# Fitting a nanobody to an arginine-rich helical surface

An arginine-rich surface poses two chemical problems at once: each side chain ends in a positive charge that needs water or a polar partner, while its hydrocarbon stem suits nonpolar company. Here a nanobody faces such a site on a tetratricopeptide repeat-containing protein from Micromonospora haikouensis.

Target sequence: MYLNRTLRLVPTTKVRDRATYVIRRASAQAQLGEADHAASLLAEAIPLIREAPSERNLRRVVRARQRLPFTKIDPRARALDAQLATLGA

Starting nanobody: QVQLVESGGGLVQAGGSLRLSCAASGSVSSDDTMGWYRQAPGKERELVAAIYGSFLTRYADSVKGRFTISRDNAKNTVYLQMNSLKPEDTAVYYCNFRRSRGWGGDTEEDDYWGKGTPVTVSS

Co-folded model of the target and the binder:
Amino acid sequence: MYLNRTLRLVPTTKVRDRATYVIRRASAQAQLGEADHAASLLAEAIPLIREAPSERNLRRVVRARQRLPFTKIDPRARALDAQLATLGA
Amino acid sequence: QVQLVESGGGLVQAGGSLRLSCAASGSVSSDDTMGWYRQAPGKERELVAAIYGSFLTRYADSVKGRFTISRDNAKNTVYLQMNSLKPEDTAVYYCNFRRSRGWGGDTEEDDYWGKGTPVTVSS
Repeated sequence: MYLNRTLRLVPTTKVRDRATYVIRRASAQAQLGEADHAASLLAEAIPLIREAPSERNLRRVVRARQRLPFTKIDPRARALDAQLATLGA
Repeated sequence: QVQLVESGGGLVQAGGSLRLSCAASGSVSSDDTMGWYRQAPGKERELVAAIYGSFLTRYADSVKGRFTISRDNAKNTVYLQMNSLKPEDTAVYYCNFRRSRGWGGDTEEDDYWGKGTPVTVSS
């Protein structure tokens, strides 16, 4: 609840920049082998991308997800992929 | 290096259908983003539809429900099925391919465009 209200009060450019930052952190964690932490960060980025849409951030979050070492049936992958799909259409 | 060749454009009456194809040659992955953009005279180029790897598709509001993007990975080809065409859909349609290298946060993107295929929808 509070995070949603805070995001609504922040200028769109700052929300977009925060999404970029969170995705970059996720990528760094993935490169270090911290796959669970990376997935959690990508999940945090998705509502930010929804609030401040950016084609570049959309491509970034998809690419970072592609690099995660989860099989498609892994519960972590399925949960994250369901969230990613909400950015479509 | 990637080359993109569009086909399927032409003249069609309003209410009709066309299917655009974009064949990619070179090193292309099913993980890459591919899409269709269009540009009408006097207007900026706009996104029509895109496929982001295997995860999602997006459409411009003006074409939702009428246009469908799909990909055949074996042929490295992306399609745009355009139904219920309107005069407002008249434009040059461009295929786009984007490849992000690296891990997603720090990646450079390779960006390729086709030459375009004109579509004219007459009333």

All structures and effects described here are model predictions, untested by experiment. Residues are numbered sequentially along each chain, not by an antibody scheme.

Initially, the binder's CDR2 loop covers target Leu58, Val62 and Leu87, CDR1 meets target Arg59 and Gln66, and CDR3 reaches target Arg59, Arg63 and Arg67. Each mutant is made from and compared with the parent, the best design so far.

## Y52F and L56N

What happens when binder Tyr52 loses its hydroxyl and Leu56 becomes polar?

Prediction: The mutant is far less likely to bind, by the model. In the parent, Tyr52 hydrogen-bonds to target Glu55 and rests against Leu58, Arg59 and Val62, while binder Leu56 touches target Leu87 and Gly88. The mutant cannot be placed reliably, and either CDR2 replacement could be responsible.

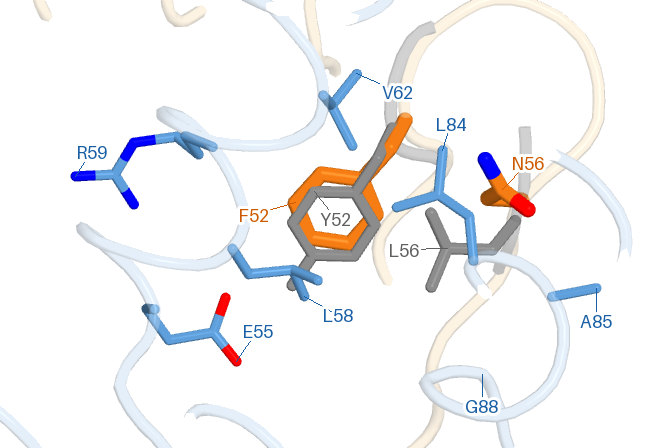
Y52F and L56N are overlaid on the parent's pose near target Glu55, Leu58, Val62 and Gly88, with old side chains gray, new ones orange and target residues blue. These views use one predicted model apiece and draw its polar contacts as dashes; the description keeps to bonds found in a majority of the models.

## Y52L and W103P

How does the binder fare with leucine at 52 and proline at 103?

Prediction: The modelled interaction gets much weaker. No dependable pose emerges. Both aromatic side chains are gone, including the CDR3 tryptophan that lies against target Ala30, Gln31 and Arg67, and the two effects cannot be separated.

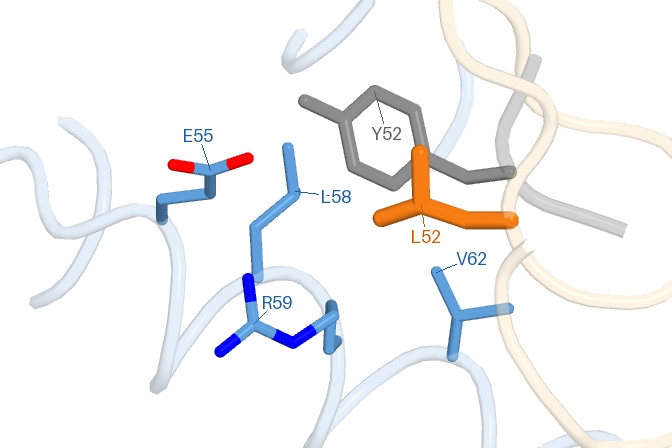
Y52L is shown with target Glu55, Leu58, Arg59 and Val62.

## R58K

What does exchanging one positive side chain for another do in CDR2?

Prediction: The predicted effect is neutral, and the parent stays. Lysine keeps the salt bridge to target Glu55 but loses arginine's packing against target Leu58 and its hydrogen bond to the Leu87 backbone. The charge pair may be the part that matters.

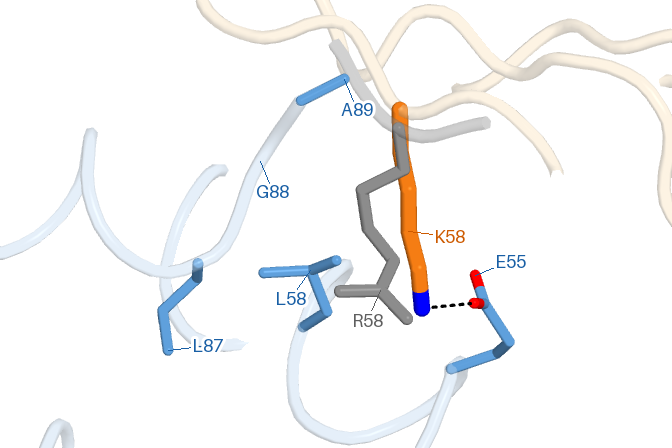
R58K is shown with target Glu55, Leu58 and Leu87.

## Y52R and R98H

What follows from arginine at binder position 52 and histidine at 98?

Prediction: This mutant is expected to be a much weaker binder. Its placement is uncertain. Arg52 would bring positive charge beside target Arg59, a plausible cost, but binder Arg98, which also touches that arginine, changes too.

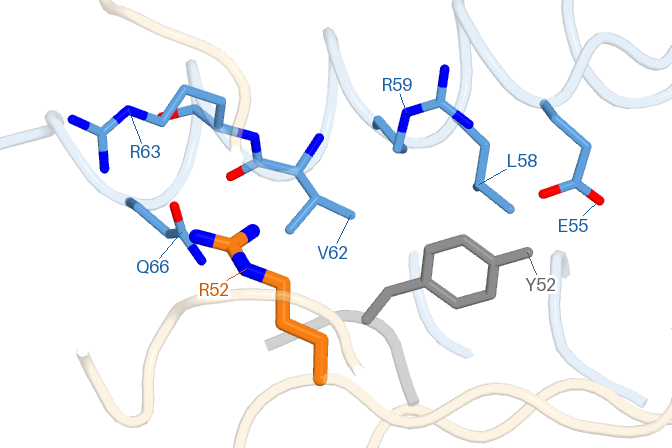
Y52R is overlaid on the parent's pose near target Glu55, Arg59 and Val62.

## W103T and D106E

What if CDR3 trades Trp103 for threonine and Asp106 for the longer glutamate?

Prediction: The modelled interaction is about as strong as before, and neither replacement is kept. Thr103 gives up tryptophan's contacts with target Ser27, Ala30, Gln31 and Arg67, while binder residue 106 remains peripheral. Binder Asp31 gains a salt bridge to target Arg67, which may compensate.

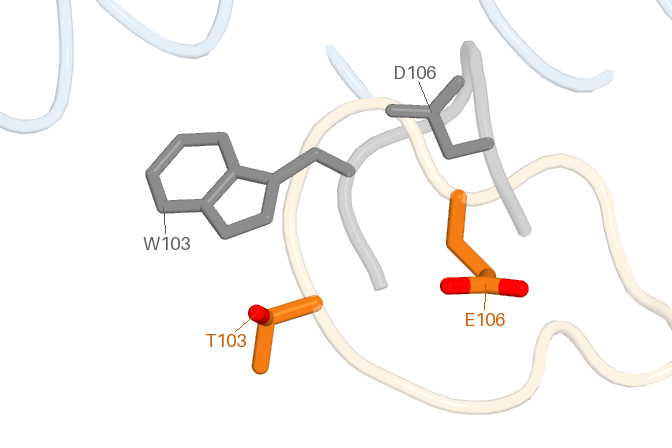
W103T and D106E are shown with the parent overlaid on the mutant's pose and no target residue close enough to draw.

## G105N

How does adding an amide side chain at CDR3 position 105 affect the binder?

Prediction: By the model, binding is about equally likely, so glycine stays. Like glycine, asparagine only grazes target Arg24 and Ser27, apparently adding little.

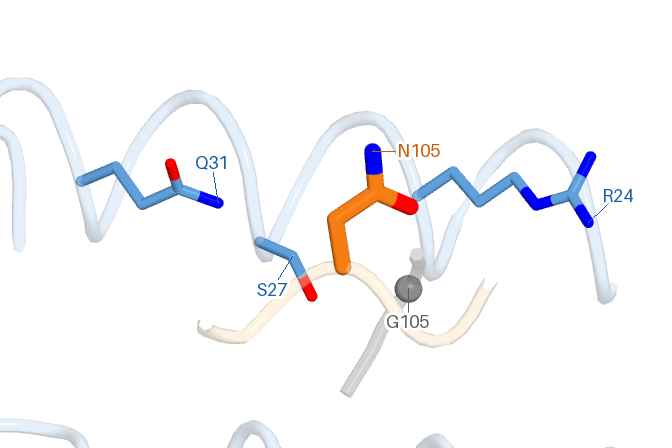
G105N is shown with target Arg24, Ser27 and Gln31.

## F55L and T107V

What comes of leucine at CDR2 position 55 and valine at CDR3 position 107?

Prediction: The predicted effect is positive, and this mutant becomes the parent. Leu55 retains phenylalanine's packing against target Val62, Arg65 and Gln66, though not Asp81. Binder Val107 forms a backbone hydrogen bond to target Arg56, which threonine only brushes. Binder Asp31 and Asp32 gain salt bridges to target Arg67 and Arg63, respectively. Better charge pairing may explain the gain, but neither replacement can be credited alone.

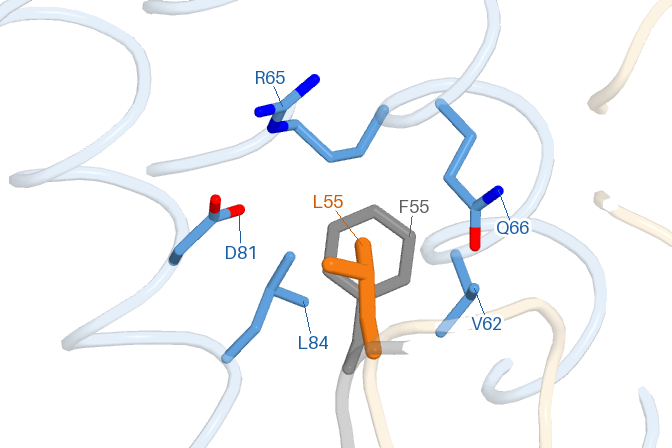
F55L is shown with target Val62, Arg65, Gln66 and Asp81.

## D32T and D106E

What happens when binder Asp32 becomes threonine and Asp106 becomes glutamate?

Prediction: The predicted effect is strongly negative. In this parent, Asp32 pairs with target Arg63, and binder Asp106 now pairs with target Arg24 and Arg60. Neither new residue holds a steady contact, so the lost salt bridges are a likely cause. D106E is tolerated in the earlier mutant, where there is no such bridge to lose.

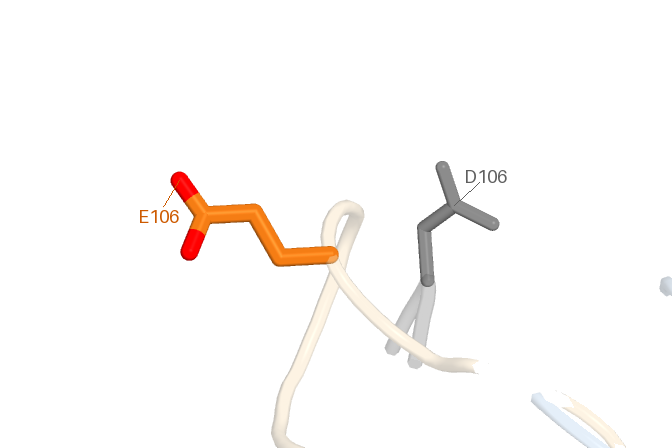
D106E is shown with the parent overlaid on the mutant's pose and no target residue within drawing range.

## Y52L and L55G

How does CDR2 respond to leucine at 52 and glycine at 55?

Prediction: The model makes binding far less likely. It finds no convincing pose. Both parent side chains touch target Val62, so trimming them together may undermine that patch, and glycine may also loosen the loop.

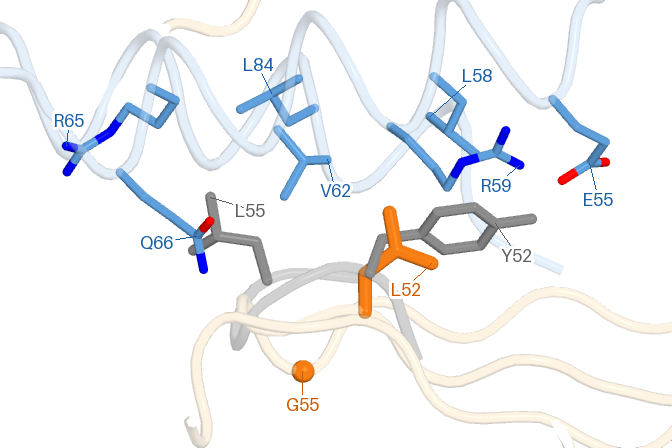
Y52L and L55G are shown with target Glu55, Val62, Arg65 and Gln66.

## R58K in the current parent

What does lysine at binder position 58 do alongside Leu55 and Val107?

Prediction: Expected binding strength is essentially unchanged, and arginine stays. Again the salt bridge to target Glu55 survives while contacts with target Leu58 and Leu87 go, suggesting that either positive side chain serves.

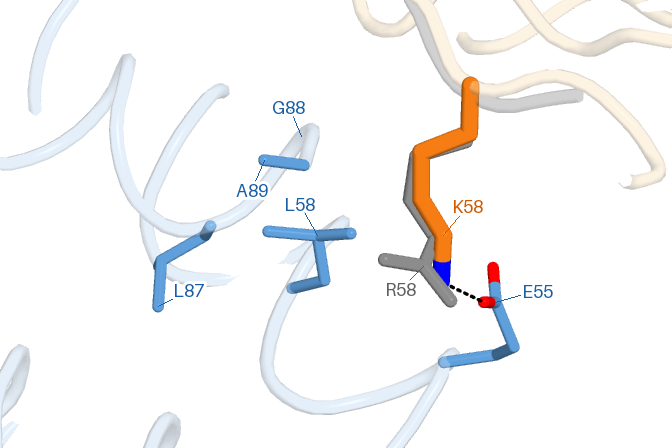
R58K is shown with target Glu55, Leu58, Leu87 and Gly88.

## Y52I and G105I

What results from isoleucine at both binder positions 52 and 105?

Prediction: The modelled interaction holds about level, and the parent is retained. Ile52 loses the hydrogen bond to target Glu55 but still covers Leu58, Arg59 and Val62. Binder Ile105 nestles against target Ile23, Arg24, Ser27, Arg60, Arg63 and Ala64, where glycine makes little contact. That packing may offset a cost at 52, but tyrosine is evidently replaceable in this combination.

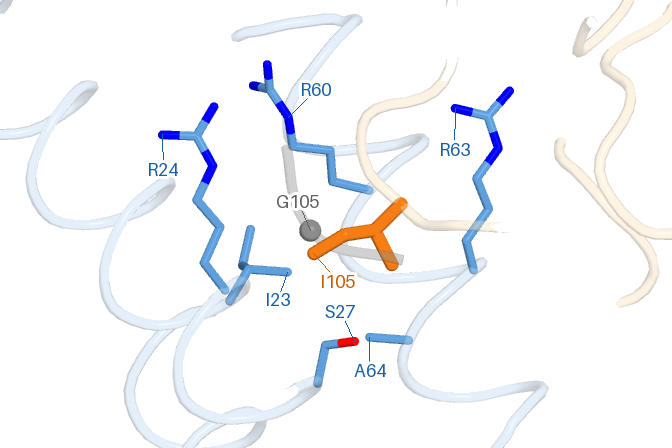
G105I is shown with target Ile23, Arg24, Arg60 and Arg63.

## W103S and D111E

What do serine at 103 and glutamate at 111 do for CDR3?

Prediction: The mutant is expected to be a stronger binder and becomes the parent. Ser103 merely skims target Arg67, giving up tryptophan's packing, and binder residue 111 has no lasting contact before or after. Binder Leu55 gains contact with target Asp81, but the contacts do not clearly explain the improvement.

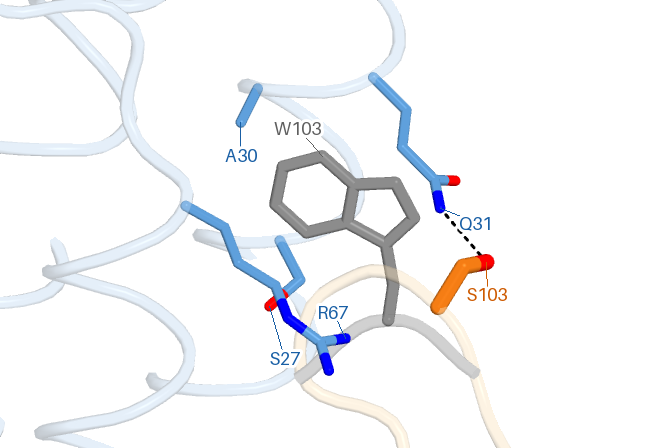
W103S is shown with target Ser27, Ala30, Gln31 and Arg67.

## R98V

What is the effect of turning binder Arg98 into valine?

Prediction: The modelled interaction gets stronger, and Val98 is carried forward. Arg98 holds a positive charge close to target Arg59. Valine keeps the contact without the charge, so relief of repulsion is the likely reason for this single replacement's benefit. The gain comes even though binder Asp32 loses its salt bridge to target Arg63.

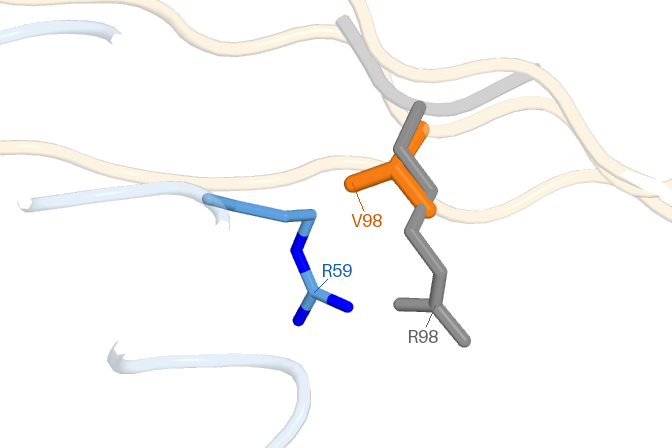
R98V is shown with target Arg59.

## G53D and L55I

How does the binder fare with aspartate at 53 and isoleucine at 55?

Prediction: It is expected to be a far weaker binder. Asp53 presses against target Val62 and Gln66, which glycine scarcely reaches, while binder Ile55 keeps leucine's contacts and adds target Val62. Binder Ser30 and Asp31 lose hydrogen bonds to target Gln66. A carboxylate crowded against a nonpolar side chain may be costly, though isoleucine's branching could also contribute.

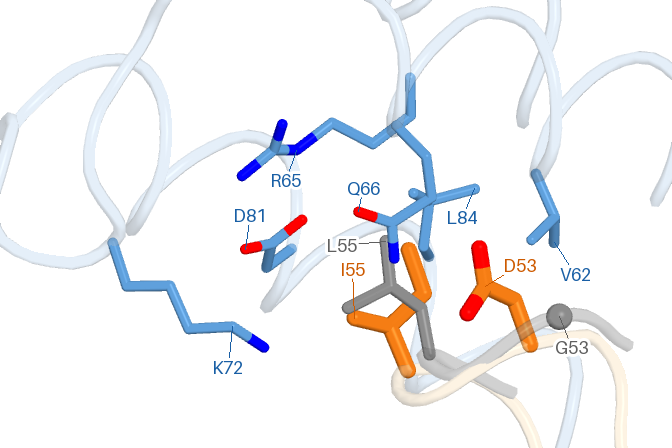
G53D and L55I are shown with target Val62, Arg65 and Gln66.

## T33Q

What happens when Thr33 in CDR1 becomes the longer glutamine?

Prediction: The predicted effect is large and negative. Gln33 still touches target Arg59 and even adds a hydrogen bond to it. However, binder Tyr52 loses packing against target Glu55, and binder Ser30 and Arg58 lose hydrogen bonds. The longer side chain may disturb the surrounding fit.

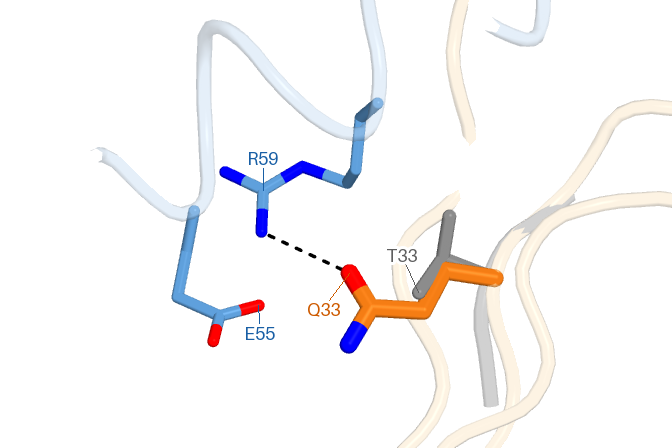
T33Q is shown with target Glu55 and Arg59.

## L55H and R101S

What follows from histidine at binder position 55 and serine at 101?

Prediction: The mutant is less likely to bind, by the model. His55 keeps contact with target Arg65 and Gln66, adding a hydrogen bond to the latter, while binder residue 101 hardly touches target Arg63 in either form. Binder Asp31 loses contact with target Arg63, and binder Val107 its backbone hydrogen bond to target Arg60, which may outweigh the new bond.

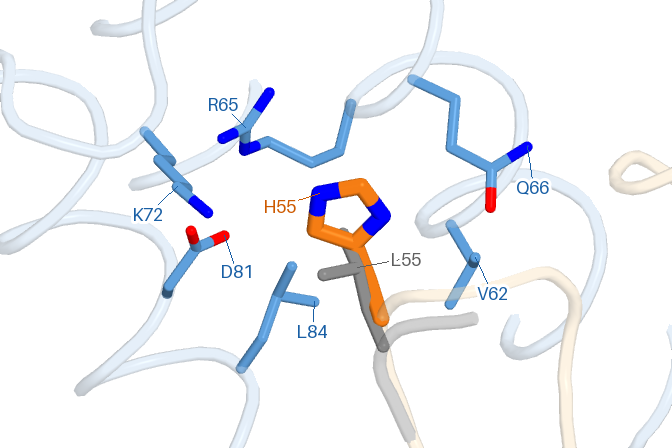
L55H is shown with target Val62, Arg65 and Gln66.

## Y52K and E109Q

What if binder Tyr52 becomes lysine and Glu109 becomes glutamine?

Prediction: The modelled interaction weakens sharply. No reliable pose is available to explain it. In the parent, Tyr52 leans on target Arg59 and Glu109 forms a salt bridge with it, so adding a positive charge while removing a negative one plausibly creates repulsion.

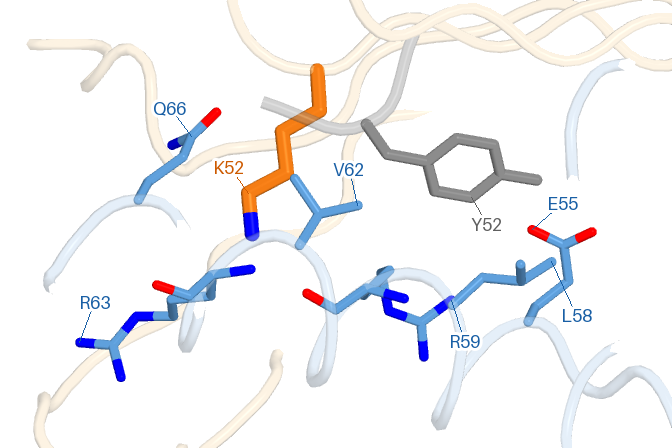
Y52K is overlaid on the parent's pose near target Glu55, Arg59 and Val62.

## D31E and V98N

How do glutamate at binder position 31 and asparagine at 98 compare with the parent?

Prediction: There is little predicted effect, and neither is kept. Glu31 preserves the salt bridge to target Arg67, though not aspartate's contacts with Arg63 and Gln66. Binder Asn98 still touches target Arg59, suggesting that position 98 need not be hydrophobic.

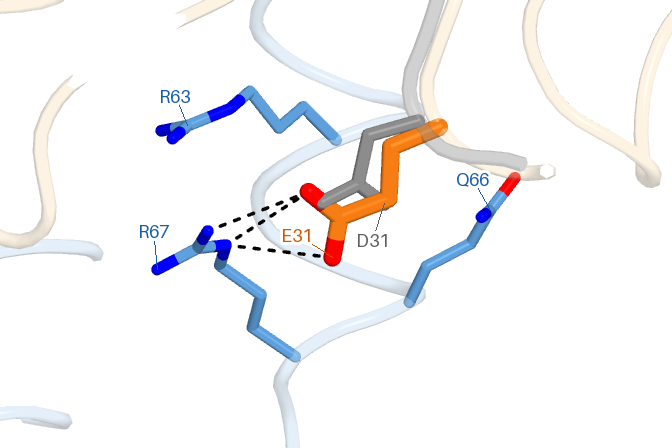
D31E is shown with target Arg63, Gln66 and Arg67.

## What this target wants from a binder

The best design carries F55L, R98V, W103S, T107V and D111E. It has a confidently modelled interface and is expected to be a much stronger binder than the starting nanobody.

Final sequence: QVQLVESGGGLVQAGGSLRLSCAASGSVSSDDTMGWYRQAPGKERELVAAIYGSLLTRYADSVKGRFTISRDNAKNTVYLQMNSLKPEDTAVYYCNFVRSRGSGGDVEEDEYWGKGTPVTVSS

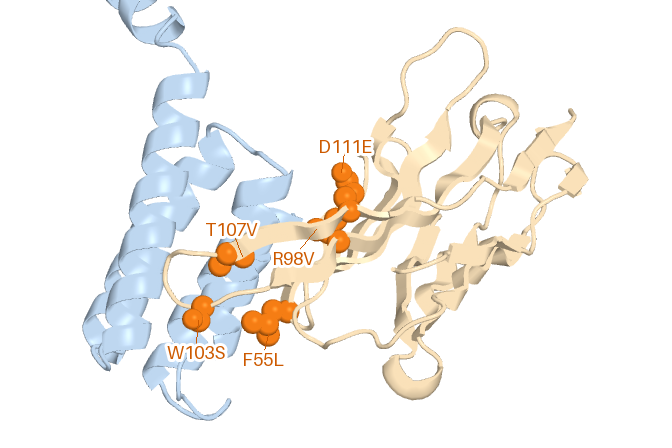
The final complex shows the target in pale blue and the binder in pale orange, with side chains that differ from the start as orange spheres.

The predictions favor nonpolar packing from CDR2, with binder Tyr52, Leu55 and Leu56 covering the region around target Leu58, Val62, Arg65 and Leu87. Tyrosine is the safest choice at 52: every mutant replacing it fares far worse except Y52I with G105I, although none changes it alone.

Around this patch, they favor complementary charges: an acid at binder position 31 for target Arg67, binder Glu109 for target Arg59, and arginine or lysine at binder position 58 for target Glu55. Beside target Arg59, compact, uncharged binder residues such as Thr33 and Val98 do well. CDR3 offers backbone hydrogen bonds to target Arg24, Arg60 and Arg63 and needs no large aromatic at 103.

The predictions argue against positive charge near target Arg59, glutamine at binder position 33, and the pairs G53D with L55I, L55H with R101S, and D32T with D106E where those aspartates form salt bridges. They favor preserving the surrounding fit over adding a hydrogen bond at its expense.